Designing a nanobody against a DUF2325 domain-containing protein

A lone arginine stands out on a strand of this site on a DUF2325 domain-containing protein, amid helices and loops bearing both nonpolar and polar side chains. All structures and binding effects described here are computed, not measured.

Target sequence: MSVVIIGGNDRMISEYKQICKEYQCKAKVFTQMPGNLKGQIGNPDLLVLFTSTVSHKMINSALKEASKKNLSIARCHSASSTALKSILSDHFIVS

Starting nanobody: EVQLQASGGGLVQAGGSLRLSCAASGSFVNVNSMAWYRQSPGKERELVAKSHGPFTRYADSVKGRFTISNDAAKNTVDLQMNSLKPEDTAVYYCNADVLVVRGGYPGFPDVWGQGTQVTVSS

Backbone model:
Amino acid sequence: MSVVIIGGNDRMISEYKQICKEYQCKAKVFTQMPGNLKGQIGNPDLLVLFTSTVSHKMINSALKEASKKNLSIARCHSASSTALKSILSDHFIVS
Amino acid sequence: EVQLQASGGGLVQAGGSLRLSCAASGSFVNVNSMAWYRQSPGKERELVAKSHGPFTRYADSVKGRFTISNDAAKNTVDLQMNSLKPEDTAVYYCNADVLVVRGGYPGFPDVWGQGTQVTVSS
Repeated sequence: MSVVIIGGNDRMISEYKQICKEYQCKAKVFTQMPGNLKGQIGNPDLLVLFTSTVSHKMINSALKEASKKNLSIARCHSASSTALKSILSDHFIVS
Repeated sequence: EVQLQASGGGLVQAGGSLRLSCAASGSFVNVNSMAWYRQSPGKERELVAKSHGPFTRYADSVKGRFTISNDAAKNTVDLQMNSLKPEDTAVYYCNADVLVVRGGYPGFPDVWGQGTQVTVSS
């Protein structure tokens, strides 16, 4: 299982990845706009958007790529560890 | 504008089965997720099942008895309800989270179908 996270706090990247690992998911985290979003986003099982921490331009770019690839999208205003756990528990089972 | 059309409700005896179907139509980029909710008299609307790409989620009260399935090509979702109990009696509503783009701005309108009555007699 793979997850791409768009947004969030730079200081929480390791925590986001650890939380995803508890749900048996590999995570890529983009807290800032990468030079090649199309290539780097890949084909994850879930795209998570933390909308409070990203520019309108970054959100639109991520949604455009997700729409082209028909990716599943979870959106949340909060970028907290609690918010990420809530999203993952809705989609995955903790073993 | 996006419309959801639900069908398949009715009256059935306890232990019986019903299949609900819901189809999304109209102007949208894609359907992100589709779900079934239900509401009994005097109670709040509750999630029954949700389909989100490869992911499915069920209320605890229906696990093992209900199965949600989707056809992404037709933008439809079905709910197979087996081993029905009187407690499953409710109005069932289809819901969809759809992506639209208007004037270059993305939106995720929350779209609901009309309810369909399911009645399970003892």

Numbering is sequential along each chain, not an antibody scheme. Mutations are always in the binder, whose binding loops are CDR1, CDR2 and CDR3. Each variant is made from, and compared with, the working design, the best so far.

1. How does predicted affinity compare after changing phenylalanine 55 to tyrosine, proline 106 to leucine and phenylalanine 108 to valine? Result: It falls short of the start. Originally, Phe55 in CDR2 rests against target Met1, Asp45, Leu46, His91 and Phe92, while both CDR3 residues meet target Leu63. The variant cannot be placed reliably, and no single mutation can be blamed.

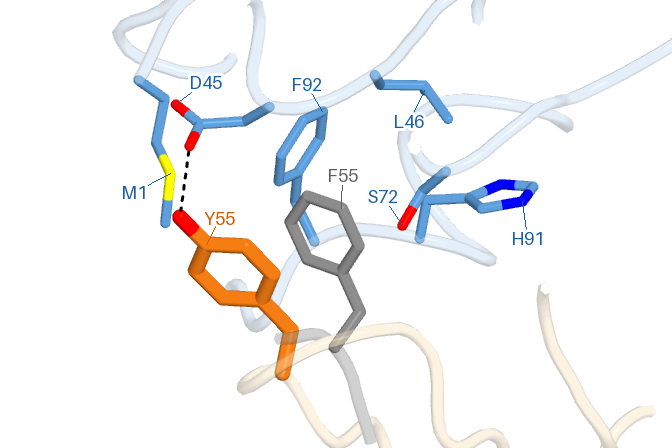
Phenylalanine 55 to tyrosine, with the old side chain gray, the new orange, and target residues including Met1, His91 and Phe92 blue. Throughout, dashed lines are the polar contacts of just the one model drawn; the text follows the consensus of the predictions, so the two can differ.

2. Is predicted binding better after proline 109 to glutamate? Result: Better, yes, and this becomes the working design. Neither residue at this CDR3 position touches the target consistently, so contacts do not explain the gain.

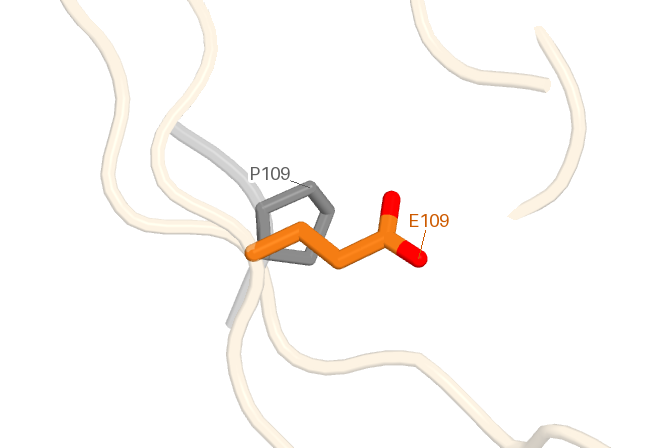
Proline 109 to glutamate, with no target residue near enough to draw.

3. Does histidine 52 to glutamine tighten or loosen the modelled complex? Result: Neither appreciably, so histidine stays. In CDR2, glutamine keeps histidine's hydrogen bonds to target His91 and the Ile73 backbone but loses the packing against those residues. The bonds appear to matter more than the ring.

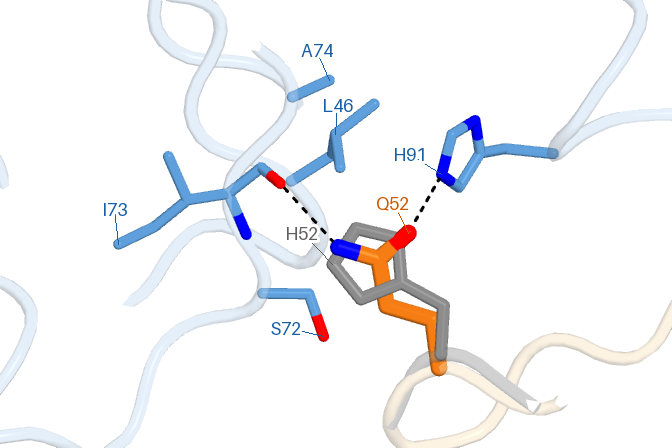
Histidine 52 to glutamine, beside target Ser72, Ile73 and His91.

4. Does histidine 52 to isoleucine weaken or strengthen the predicted association? Result: It weakens it. Isoleucine lies against target Leu46, Ser72 and His91, but its side chain cannot hydrogen-bond. That loss probably outweighs new contacts elsewhere with target Ser67 and Ser72.

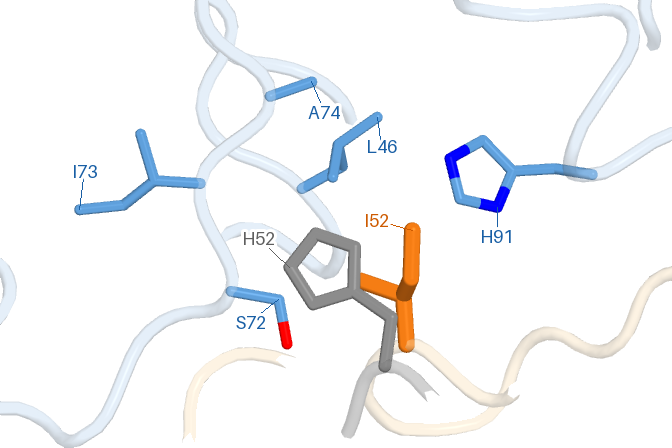
Histidine 52 to isoleucine, beside target Leu46, Ser72 and His91.

5. How does the asparagine 32 to serine variant compare in computed affinity? Result: It falls far short. Asn32 in CDR1 touches target Ile73 and hydrogen-bonds to its backbone. Serine may be too short to reach, though the variant's placement is uncertain.

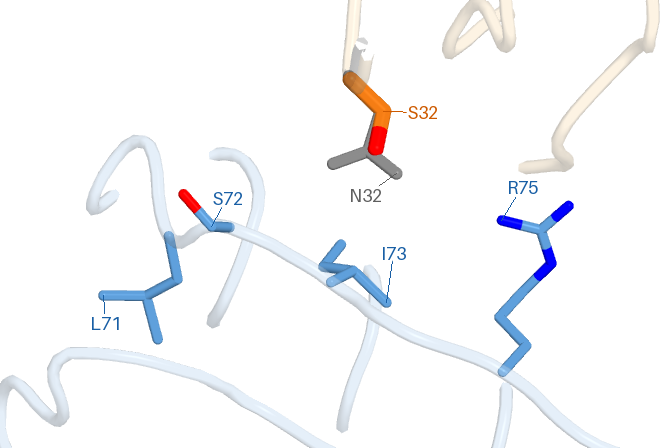
Asparagine 32 to serine, overlaid on the earlier pose near target Ser72 and Ile73.

6. Is binding expected to improve with aspartate 97 to asparagine? Result: No, it is much worse. Asp97 in CDR3 forms a salt bridge with target Arg75. Asparagine is similar in size but neutral, and no dependable arrangement emerges, suggesting that the charge matters.

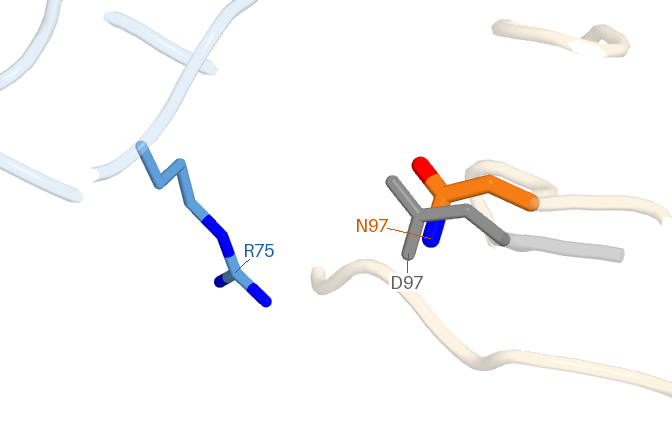
Aspartate 97 to asparagine, beside target Arg75.

7. Does phenylalanine 55 to asparagine tighten or loosen the modelled complex? Result: It loosens it greatly, leaving the binder's position unclear. A small polar side chain probably cannot replace the ring's packing against target Met1, Asp45, His91 and Phe92.

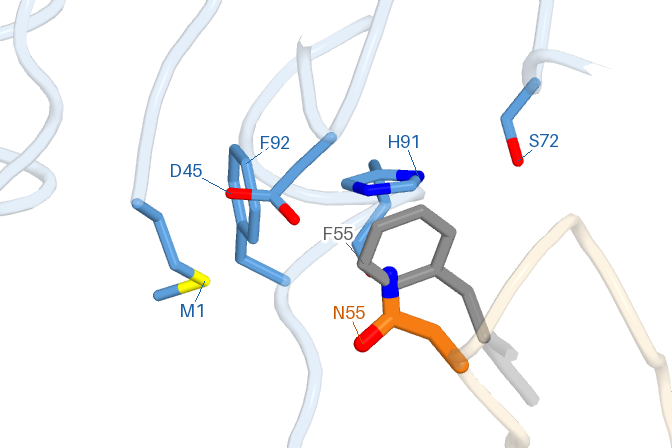
Phenylalanine 55 to asparagine, beside target Met1, His91 and Phe92.

8. Do asparagine 32 to aspartate, phenylalanine 55 to tyrosine and phenylalanine 108 to isoleucine weaken or strengthen the predicted association? Result: They weaken it sharply. The original residues meet target Ile73, Phe92 and Leu63, respectively, among others. With no trustworthy structure for the variant, the cause remains unresolved.

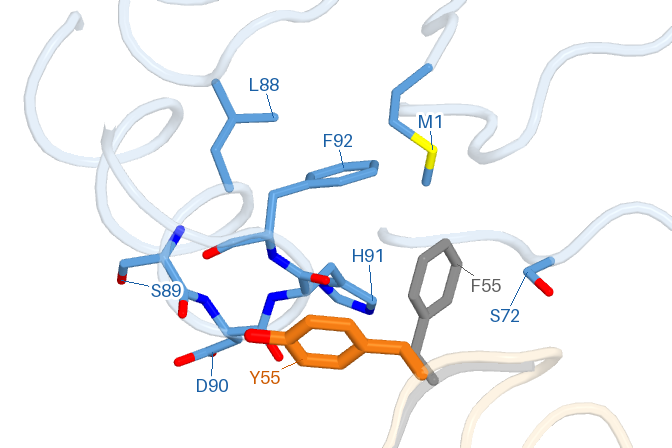
Phenylalanine 55 to tyrosine, overlaid on the earlier pose near target Met1, His91 and Phe92.

9. How does predicted affinity compare after asparagine 32 to tyrosine, proline 54 to isoleucine and phenylalanine 55 to alanine? Result: It is far lower. Pro54 in CDR2 only grazes target Ser72. Tyrosine may crowd target Ile73, and alanine lacks the ring that meets target Phe92, but the modelled complex is too uncertain to confirm either explanation.

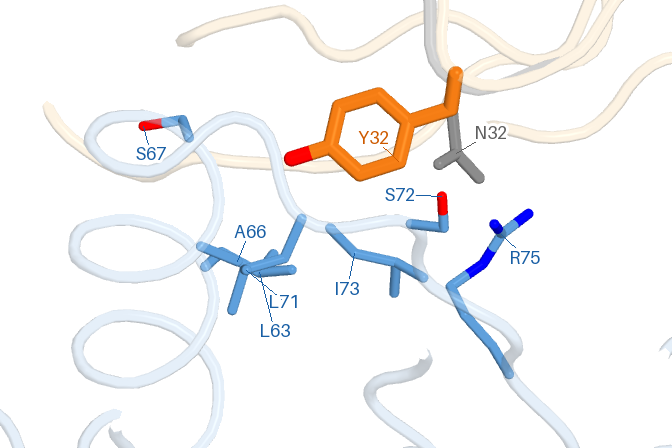
Asparagine 32 to tyrosine, overlaid on the earlier pose near target Leu63, Leu71 and Ile73.

10. Is predicted binding better after valine 29 to serine, proline 54 to phenylalanine and proline 106 to tyrosine? Result: Yes, far better, and all three join the working design. Ser29 in CDR1 hydrogen-bonds to target Ser67, which valine only brushes. Phe54 reaches target Met1 and Asp45. Where Pro106 rests on target Asn60 and Leu63, Tyr106 spans Leu63, Lys64 and Ser67 and makes a backbone hydrogen bond to Asn60. Binder Asn30 also gains hydrogen bonds and packing with target Ser67. Broader aromatic coverage and better polar pairing plausibly help, but no mutation earns the credit alone.

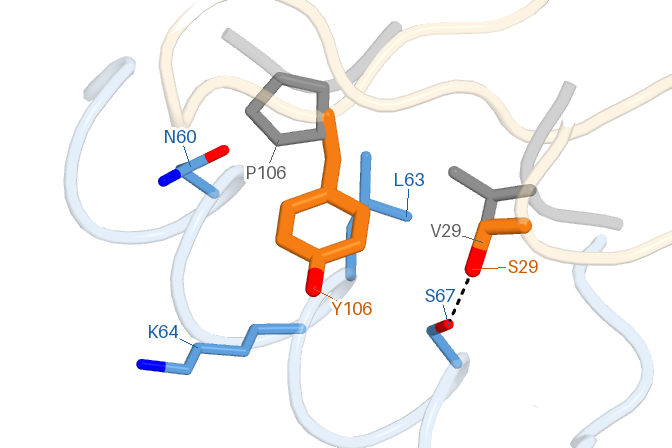
Proline 106 to tyrosine and valine 29 to serine, beside target Asn60, Leu63, Lys64 and Ser67.

11. Does tyrosine 106 to glutamate tighten or loosen the modelled complex? Result: It loosens it considerably. Glutamate touches target Asn60, Leu63 and Lys64, but the Ser67 contact and backbone hydrogen bond to Asn60 disappear. Despite its lysine, this helix seems to prefer a broad ring to a negative charge.

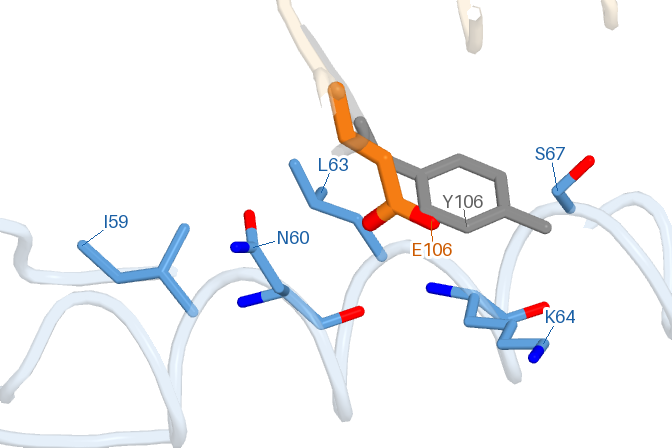
Tyrosine 106 to glutamate, beside target Asn60, Leu63 and Lys64.

12. Does leucine 99 to phenylalanine weaken or strengthen the computed association? Result: It weakens it greatly. This CDR3 residue trades target Leu63 and Ser67 for Ile73. Binder Asn30 loses some contacts with target Ser67, and binder Gly104 loses its backbone hydrogen bond to target Asn60. The bulkier ring may displace neighbouring loops.

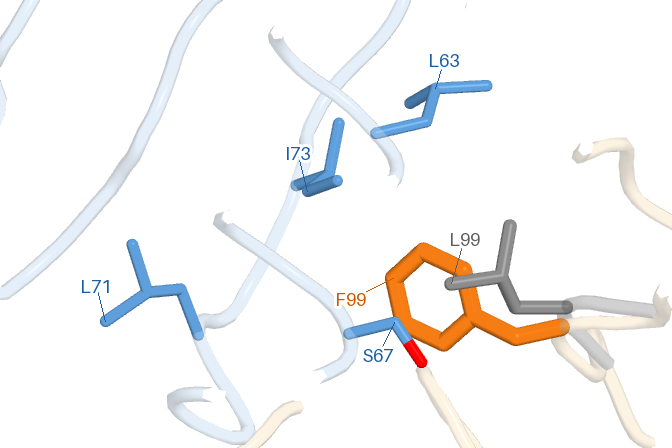
Leucine 99 to phenylalanine, beside target Leu63, Ser67 and Ile73.

13. How does the phenylalanine 108 to tyrosine variant compare in predicted affinity? Result: It trails the working design. The ring keeps target Leu63 and Arg75 but leaves Ile73, and binder Gly104 loses its bond to target Asn60. The added hydroxyl probably fits this largely nonpolar spot poorly.

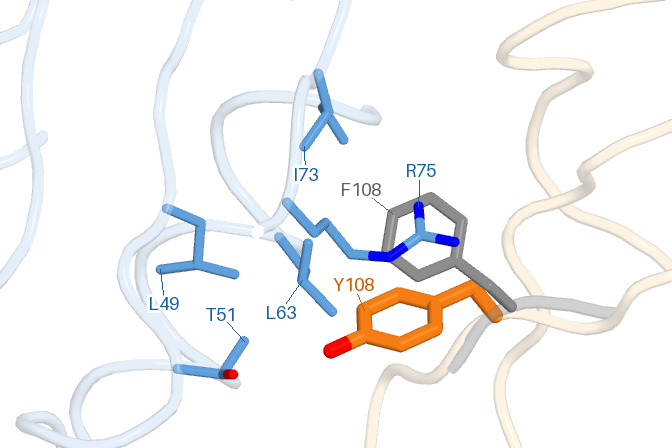
Phenylalanine 108 to tyrosine, beside target Leu63, Ile73 and Arg75.

14. Is predicted binding better after phenylalanine 55 to leucine, arginine 57 to glutamate and tyrosine 106 to phenylalanine? Result: No, it is far worse. Leu55 retains only target His91, and reversing the charge at CDR2 position 57 removes a salt bridge with target Asp90. Phe106 preserves tyrosine's contacts, so the CDR2 mutations are likelier causes, though neither is isolated.

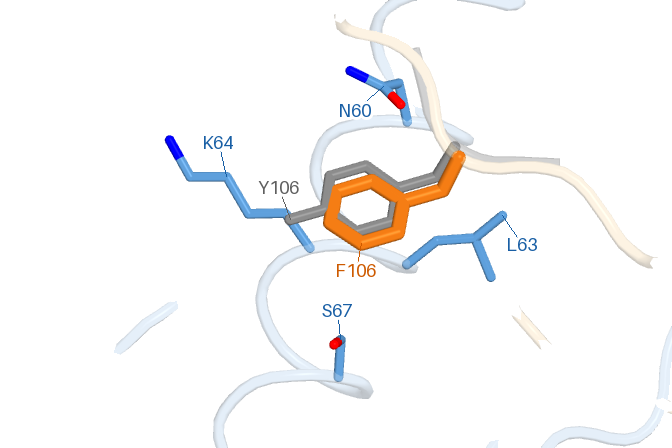
Tyrosine 106 to phenylalanine, beside target Leu63, Lys64 and Ser67.

15. Does histidine 52 to tryptophan tighten or loosen the modelled complex? Result: It loosens it. Tryptophan still bonds to target His91 but loses Ser72 and Ile73, including the backbone hydrogen bond. Binder Phe55 also leaves target Leu46, suggesting that tryptophan is too large here.

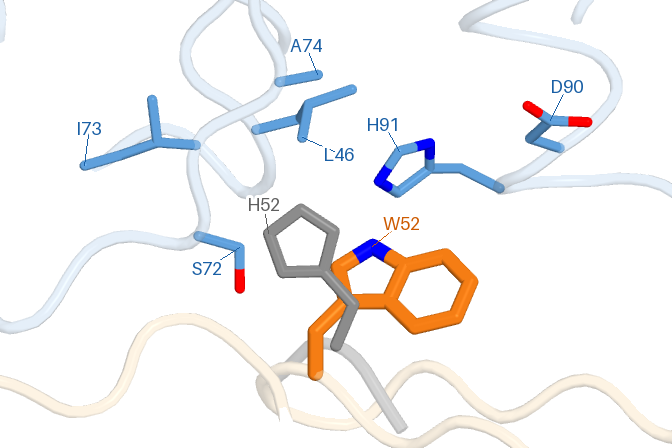
Histidine 52 to tryptophan, beside target Ser72, Ile73 and His91.

16. Do valine 31 to isoleucine, serine 33 to proline and phenylalanine 55 to tyrosine weaken or strengthen the predicted association? Result: They weaken it severely, with no reliable placement. Neither original CDR1 residue has a lasting target contact. Proline might distort that loop, or tyrosine's hydroxyl might disturb packing around target Phe92.

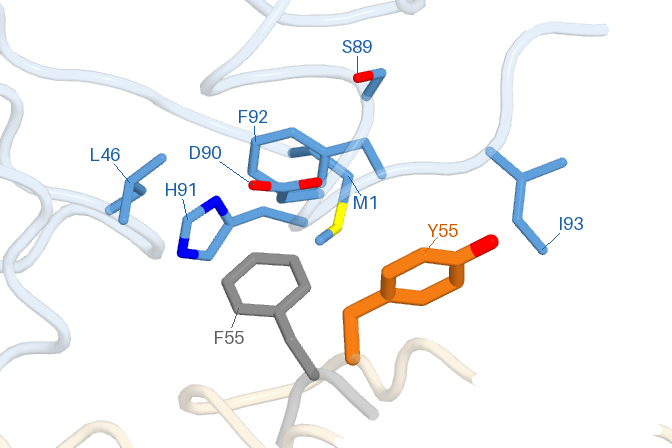
Phenylalanine 55 to tyrosine, beside target Leu46, His91 and Phe92.

17. How does the threonine 56 to leucine variant compare in computed affinity? Result: It closely matches the working design, which is kept. Thr56 in CDR2 merely skims target Ile93 and leucine finds no regular partner, so this position seems peripheral.

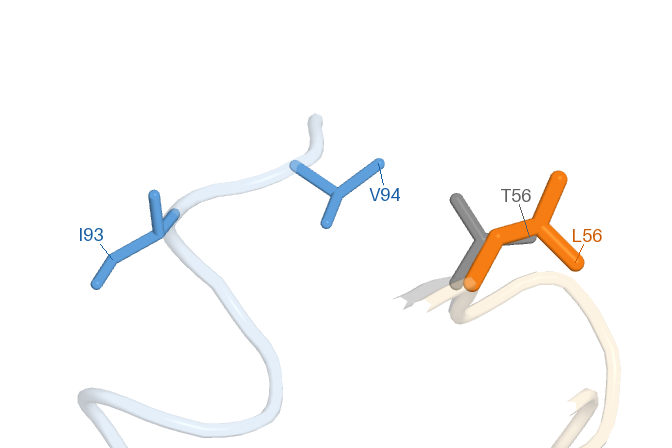
Threonine 56 to leucine, beside target Ile93 and Val94.

The best design overall is variant 10, carrying valine 29 to serine, proline 54 to phenylalanine, proline 106 to tyrosine and proline 109 to glutamate. It is predicted to bind far better than the start, with a confidently modelled interface.

Final sequence: EVQLQASGGGLVQAGGSLRLSCAASGSFSNVNSMAWYRQSPGKERELVAKSHGFFTRYADSVKGRFTISNDAAKNTVDLQMNSLKPEDTAVYYCNADVLVVRGGYYGFEDVWGQGTQVTVSS

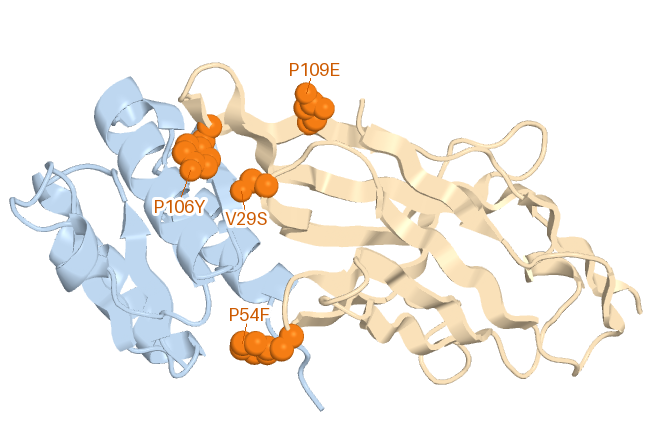
The whole final complex, with the target pale blue, the binder pale orange and side chains that differ from the start as orange spheres.

Against this target, the predictions favor a binder that hydrogen-bonds to the target's Ile73 backbone through Asn32 and a histidine or glutamine at 52. They favor a negative charge at 97 facing target Arg75 and, less certainly, a positive one at 57 facing target Asp90.

For packing, they favor Phe55 against target Met1 and Phe92, with Leu99, Phe108 and an aromatic residue at 106 around target Leu63. Binder Ser29 and Phe54 are supported only as part of a combination, and Glu109 helps for unexplained reasons. The predictions argue against shortening 32, placing a nonpolar or oversized residue at 52, removing the ring at 55, neutralizing 97, enlarging 99, making 106 acidic or adding a hydroxyl at 108.